The target was a bacterial methylated-DNA--protein-cysteine methyltransferase.

Target sequence: MTDLTIDHIESPVGRIFAVSHGTRICALDFESYEERMHRLLSKRYGDYTLTKQKNPSLRCKLESYFSGRTDSLDDIDVEMQGTPFQVKVWQALRTIPAGQTWTYAQLARAVGNEKAVRAVGTANGQNPVAIIVPCHRVIGSDGTLTGYAGGVERKQRLLELEGLSLPAR

Starting binder sequence: SLTVEDLVFELKIILEISYIKEIREDLKKAIKIGEDFLKAGNPTEEQRKALDNLADEILRKFAKYYGWDYN

Predicted structure:
């Protein structure tokens, strides 16, 4: 049985549930998507416990991020368990700087599977660590905001914080 | 645009990262359809489009299970 800790952190985009395995962040999701978070944790860790425990280091970095220091999350140590393909996609996401976006095709090319755009999009949507692993920075080839938990509004807000003005329309 | 062979390859990658039984079964059926098109030789544009549309349909279900918008 895996012992995990969880913190509930208020943010401008709603309450964040952040899960740690030891010192590494292993899940981050929004309160409205708690069921999704539990499904992903169960797949990765099997039987686990969640003990509520504040994470002051993460809280400080998220506060800095939401105040406009958008590179504050870049060096957070994350634990991402998945297939080799999933991990490759999630690692590539962390190379997209705040203030930039990639298309799903660009992400597919970066991971060496340029014809597998839907597969890359699927792995992007399976990202267990929202915001820190910046799946919100990937957009449709037509500029649409697609593929984000918490909906287009939350994705748009994060991109605006990072210095982008992308209409949801 | 993806060929039928490209679509089958991509569906196999998606199957590898899928663990919801209903989605996995849908993917296996779609892969079988694509493989049958290839076995018959010279897939038509109609067959390619049908497989492409089926892939999109499956991914909309996938997204719904995870609370992820897909269009």

All structures and effects on binding described here were computed, not measured in an experiment.

## Candidate 1: positions 14 and 62

Mutating the binder from I to D at position 14 and F to Y at position 62 made predicted binding much weaker. In helix 1, I14 had rested against the target's R118 and A119, whereas D14 reached only A119. In helix 3, Y62 stayed against target T122 and hydrogen-bonded to Q126. Placing a charge in a nonpolar contact may have been costly, but the mutations were not separated.

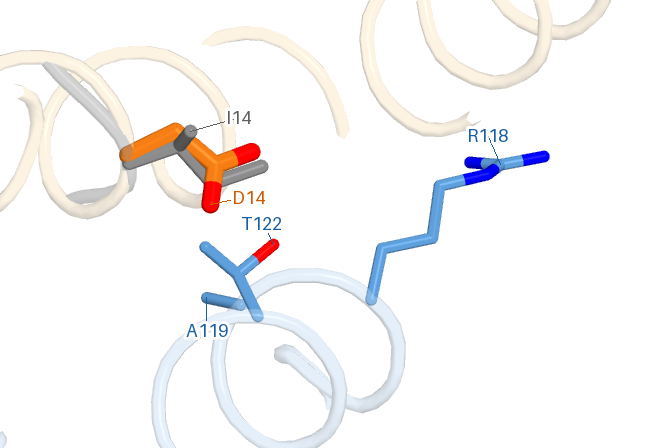
I to D at binder position 14 beside target R118, A119 and T122, with the old side chain gray, the new one orange and target residues blue. Here and below, any dashes link polar atoms that lie close in one sampled model; the discussion ignores those that don't recur across predictions.

## Candidate 2: position 6

With D to E at position 6, in helix 1, the binder was expected to be weaker. The longer acid still touched the target's K115 but lost the salt bridge to it, and binder E10 and D52 lost theirs to target R118. Side-chain length apparently mattered as well as charge.

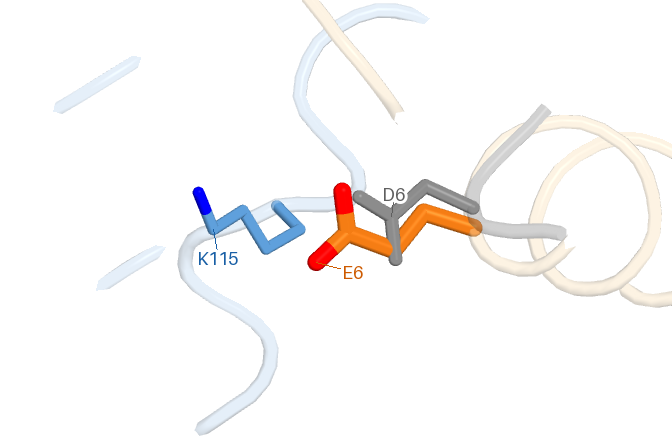
D to E at binder position 6, with target K115.

## Candidate 3: positions 56 and 70

Predicted binding was far weaker after D to F at position 56 and Y to F at position 70. D56, in helix 3, had formed a salt bridge with the target's R118, which Y70, in the terminal loop, had only grazed. Neither phenylalanine held a steady contact. Lost charge pairing was a plausible cause, although either mutation could have contributed.

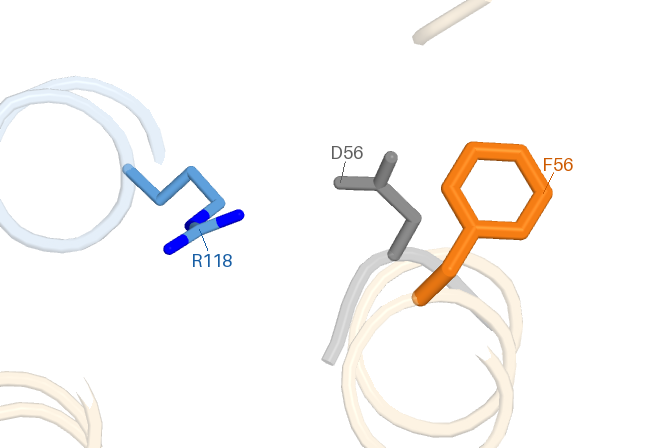
D to F at binder position 56, with target R118.

## Candidate 4: position 2

Changing L to M at position 2 gave a weaker predicted binder. Near the binder's N-terminus, L2 had lain against target K115, whereas M2 only brushed K115 and R118. Binder I14 and D52 also lost hold of R118. Branched leucine perhaps seated this end better than flexible methionine.

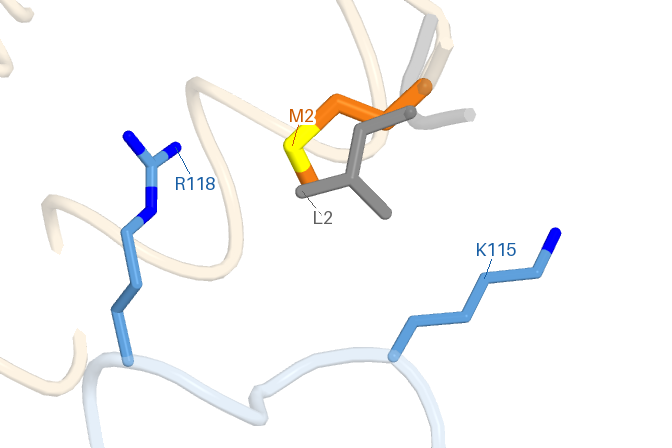
L to M at binder position 2, with target K115 and R118.

## Candidate 5: positions 10 and 59

E to L at position 10, together with L to A at position 59, left predicted binding much weaker. In helix 1, E10 had hydrogen-bonded to the backbone of target V117, R118 and A119 and formed a salt bridge with R118, none of which a leucine side chain can do. L59, in helix 3, had leaned on R118. The variant could not be placed reliably, so its contacts were unknown.

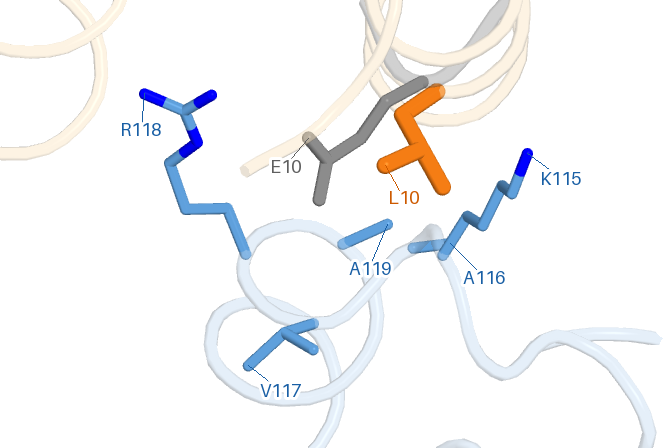
E to L at binder position 10, laid onto the earlier pose, with target K115 to A119.

## Candidate 6: positions 10 and 66

Combining E to D at position 10 with Y to Q at position 66 left predicted binding about the same. D10 lost the salt bridge but kept hydrogen bonds to the backbone of target R118 and A119. In helix 3, Q66 traded tyrosine's contact with target L40 for a hydrogen bond to Q126. Either the shorter acid sufficed or the mutations offset each other.

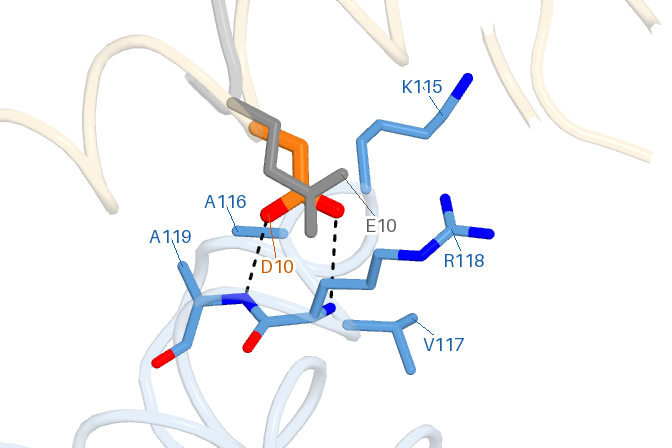
E to D at binder position 10, with target K115 to A119.

## Candidate 7: positions 10 and 17

A much weaker binder was expected from E to F at position 10 with I to V at position 17. No dependable pose emerged. Phenylalanine could not reproduce E10's hydrogen bonds, and valine shortened a helix 1 side chain that had touched target T83, Q86, T122, A123 and Q126. Either might have been responsible.

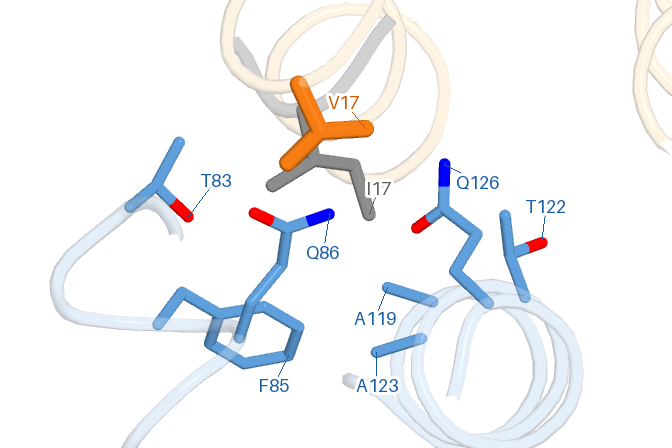
I to V at binder position 17, with target T83, Q86, T122, A123 and Q126.

## Candidate 8: position 68

W to Q at position 68 made little difference to predicted binding. In the terminal loop, W68 had covered target G121, T122, G125, G147 and Y148, while Q68 made only glancing contact. The broad aromatic contact seemed dispensable, though a new hydrogen bond from binder Y66 to target Q126 may have compensated.

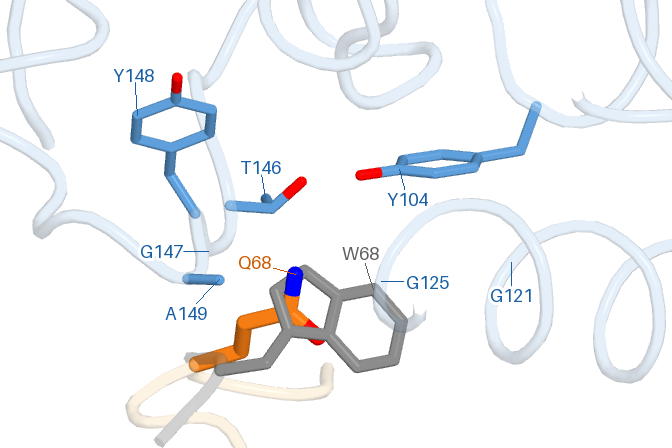
W to Q at binder position 68, with target G121, G125, G147 and Y148.

## Candidate 9: position 69

Predicted binding was essentially unchanged by D to P at position 69. This loop residue had shared a backbone hydrogen bond with target G147. Proline, which lacks an amide hydrogen, simply rested against G147, suggesting that the bond contributed little.

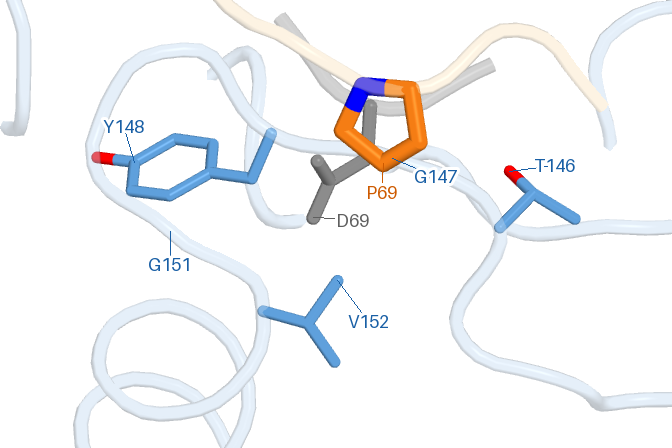
D to P at binder position 69, with target T146, G147 and Y148.

## Candidate 10: position 17

Mutating I to M at position 17 made predicted binding stronger. Methionine gave up contact with target T83 and gained F85 and A119, while keeping Q86, T122, A123 and the backbone hydrogen bond to Q126. Its long, unbranched side chain probably fitted this partly nonpolar patch better. This became the best design so far.

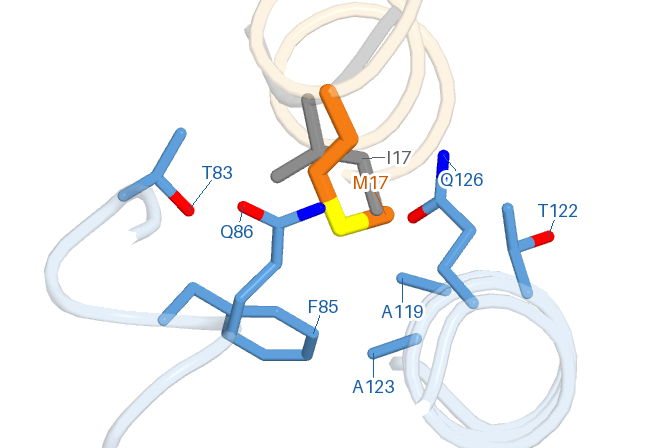
I to M at binder position 17, with target T83, F85, Q86, A119, T122 and A123.

## Candidate 11: positions 10 and 59

Against the M17 design, E to R at position 10 and L to R at position 59 gave far weaker predicted binding. The complex could not be modelled with confidence. Both original residues had lain near target R118, so charge repulsion was a likely factor, along with losing E10's hydrogen bonds.

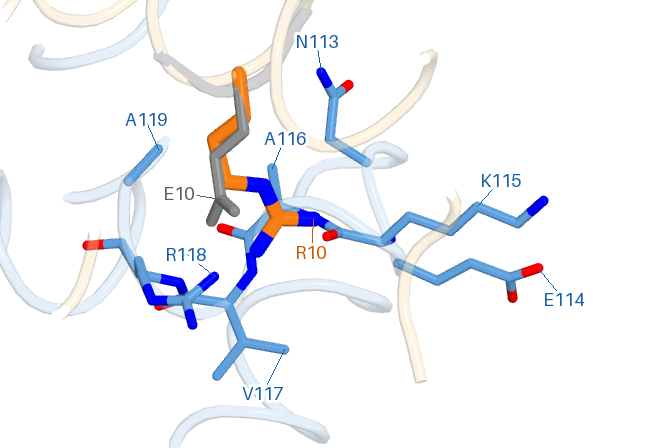
E to R at binder position 10, laid onto the earlier pose, with target N113 to A119.

## Candidate 12: position 17

After M to H at position 17, the design was expected to be a weaker binder. Histidine retained target F85 and Q86 and hydrogen-bonded to T122, but no longer touched A119 or A123. The added polar bond apparently did not replace methionine's fit against these alanines.

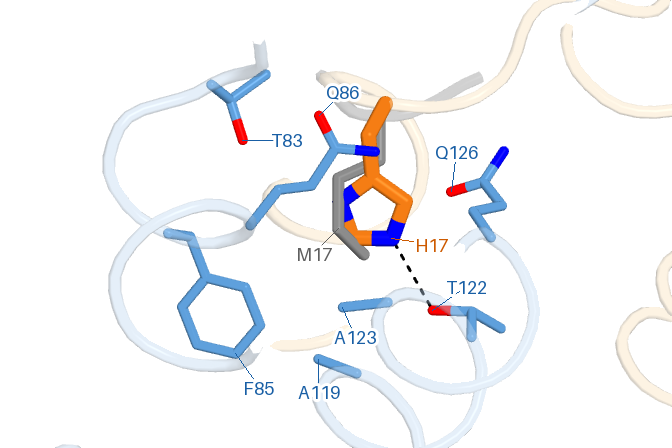
M to H at binder position 17, with target F85, Q86, A119, T122 and A123.

## Candidate 13: positions 10 and 68

Predicted binding became much weaker with E to M at position 10 and W to Q at position 68. M10 still touched target A116 and R118, but without hydrogen bonds or a salt bridge, and Q68 kept only G125. Because Q68 alone had been tolerated in the starting design, losing the acid was the likelier cause.

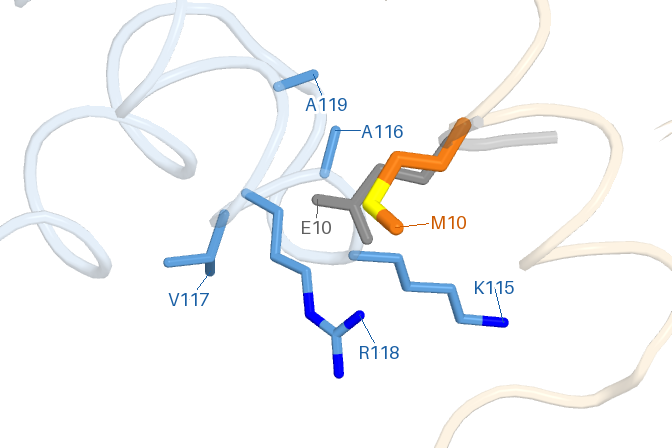
E to M at binder position 10, with target K115 to A119.

## Candidate 14: positions 19 and 66

Y to D at position 19 and Y to E at position 66 produced a stronger predicted binder. D19, in the loop after helix 1, remained against target K43. E66 left L40, shifted its backbone hydrogen bond from target R36 to R39, and hydrogen-bonded to Q126. Binder Y70 also gained a hydrogen bond to R118. Acids plausibly suited this basic surface, though neither could be credited alone. Both joined M17 in the best design so far.

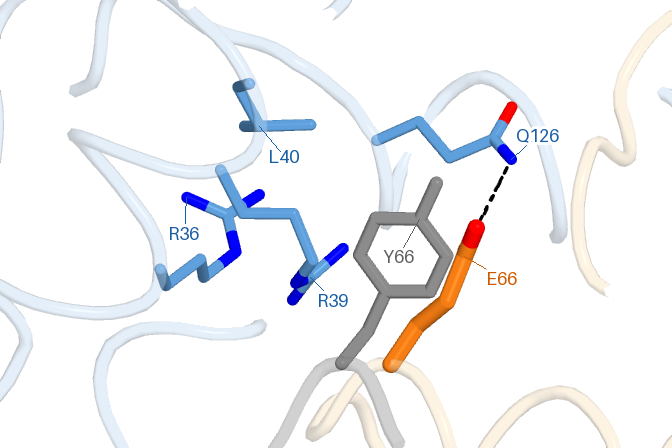
Y to E at binder position 66, with target R36, R39, L40 and Q126.

## Candidate 15: positions 13 and 67

Relative to that design, I to Q at position 13 with G to Y at position 67 made predicted binding weaker. In helix 1, Q13 touched target F85 and A119 as isoleucine had, while Y67, in the terminal loop, newly reached Y33 and R36. The contacts did not explain the loss, although polar glutamine may have suited its nonpolar neighbours poorly.

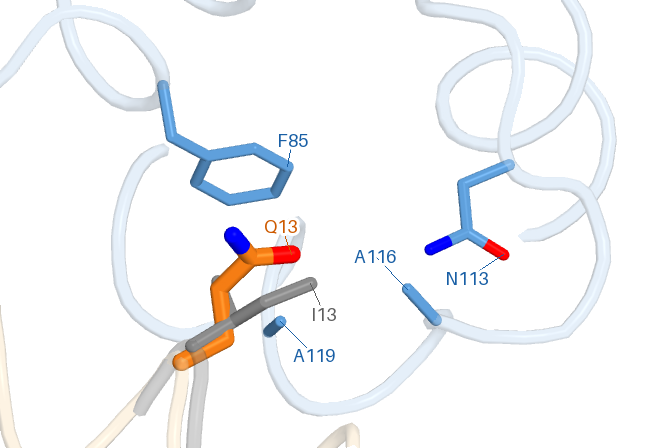
I to Q at binder position 13, with target F85, A116 and A119.

## Candidate 16: position 19

D to F at position 19 scarcely altered predicted binding. Phenylalanine kept the contact with target K43 and added L40. An acid thus seemed unnecessary here, hinting that E66 had mattered more in the earlier pair. D19 was retained.

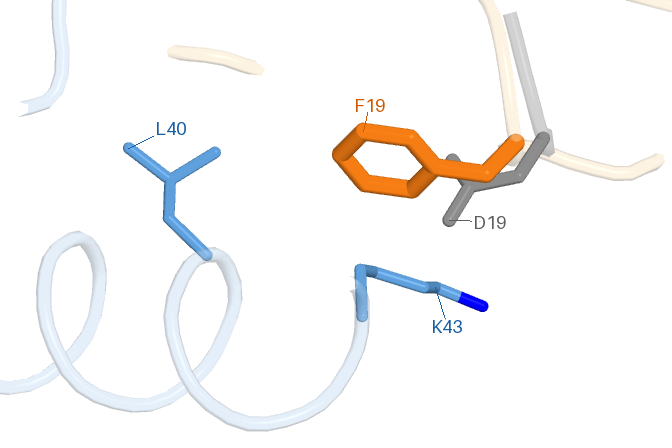
D to F at binder position 19, with target L40 and K43.

## Candidate 17: position 67

With G to E at position 67, predicted binding stayed about level. Glycine had only skimmed target A149, whereas glutamate touched R36 and formed a salt bridge with R39. Binder D19 and E66 also paired with target K43. These bridges perhaps gained little over contact with water, and G67 was kept.

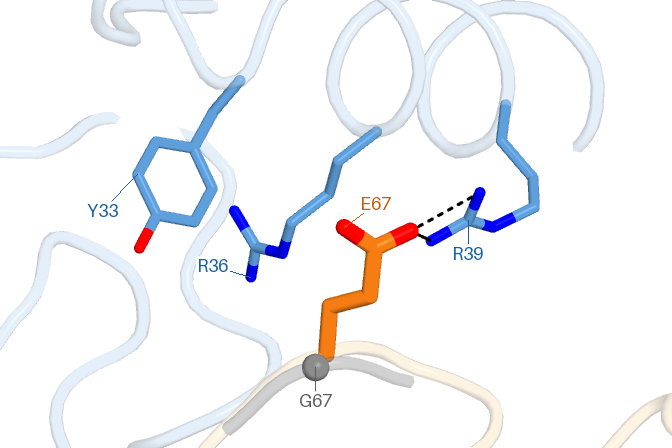
G to E at binder position 67, with target Y33, R36 and R39.

## Candidate 18: position 52

D to A at position 52, in helix 3, gave a binder of similar predicted strength. Alanine lost both the salt bridge and the backbone hydrogen bond to target R118. D52 therefore appeared dispensable, and its lost contacts were unlikely by themselves to explain earlier weakening.

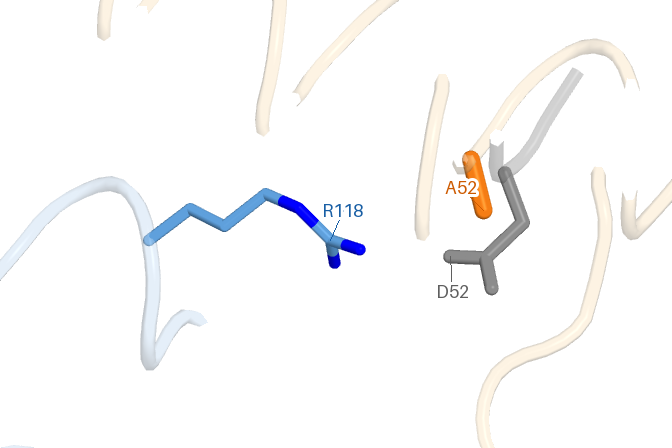
D to A at binder position 52, with target R118.

## The resulting design and the target's preferences

The best design overall was candidate 14, carrying I to M at position 17, Y to D at position 19 and Y to E at position 66. Its interface was modelled with confidence, and its predicted binding was stronger than that of the starting design.

Final binder sequence: SLTVEDLVFELKIILEMSDIKEIREDLKKAIKIGEDFLKAGNPTEEQRKALDNLADEILRKFAKYEGWDYN

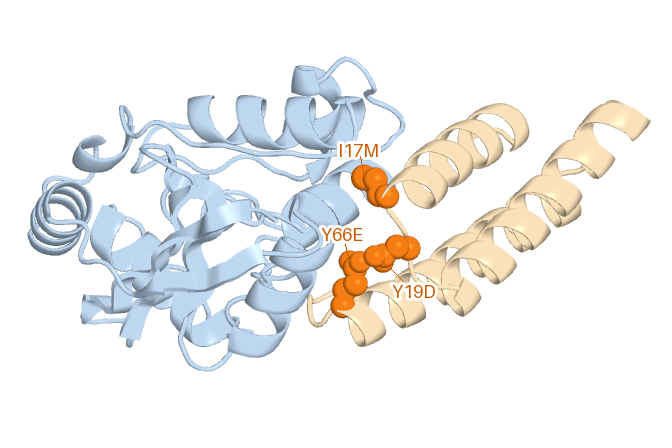
The whole final complex, with the target pale blue, the binder pale orange and side chains that differ from the start as orange spheres.

The predictions favored an interface centred on target K115 to A119. Binder position 10 appeared to need an acid that could hydrogen-bond to the backbone there: every candidate with a nonpolar or basic replacement was expected to bind much more weakly, although each carried another mutation. Beside target K115, L2 was preferred to methionine and D6 to glutamate. Paired mutations gave less direct support for keeping nonpolar I13, I14 and L59 and acidic D56 around target F85, R118 and A119.

At binder position 17, the predictions favored flexible, nonpolar methionine over isoleucine or histidine, lying across target F85, A119 and A123. They also favored D19 and E66 together, with glutamate near target R39 and Q126 the likelier contributor. Binder positions 19, 52, 67, 68 and 69 each tolerated a substitution, and extra salt bridges at the edge brought no predicted gain. The changes to avoid were those that removed the acid at position 10, put positive charge beside target R118, or made the nonpolar contacts of helix 1 polar.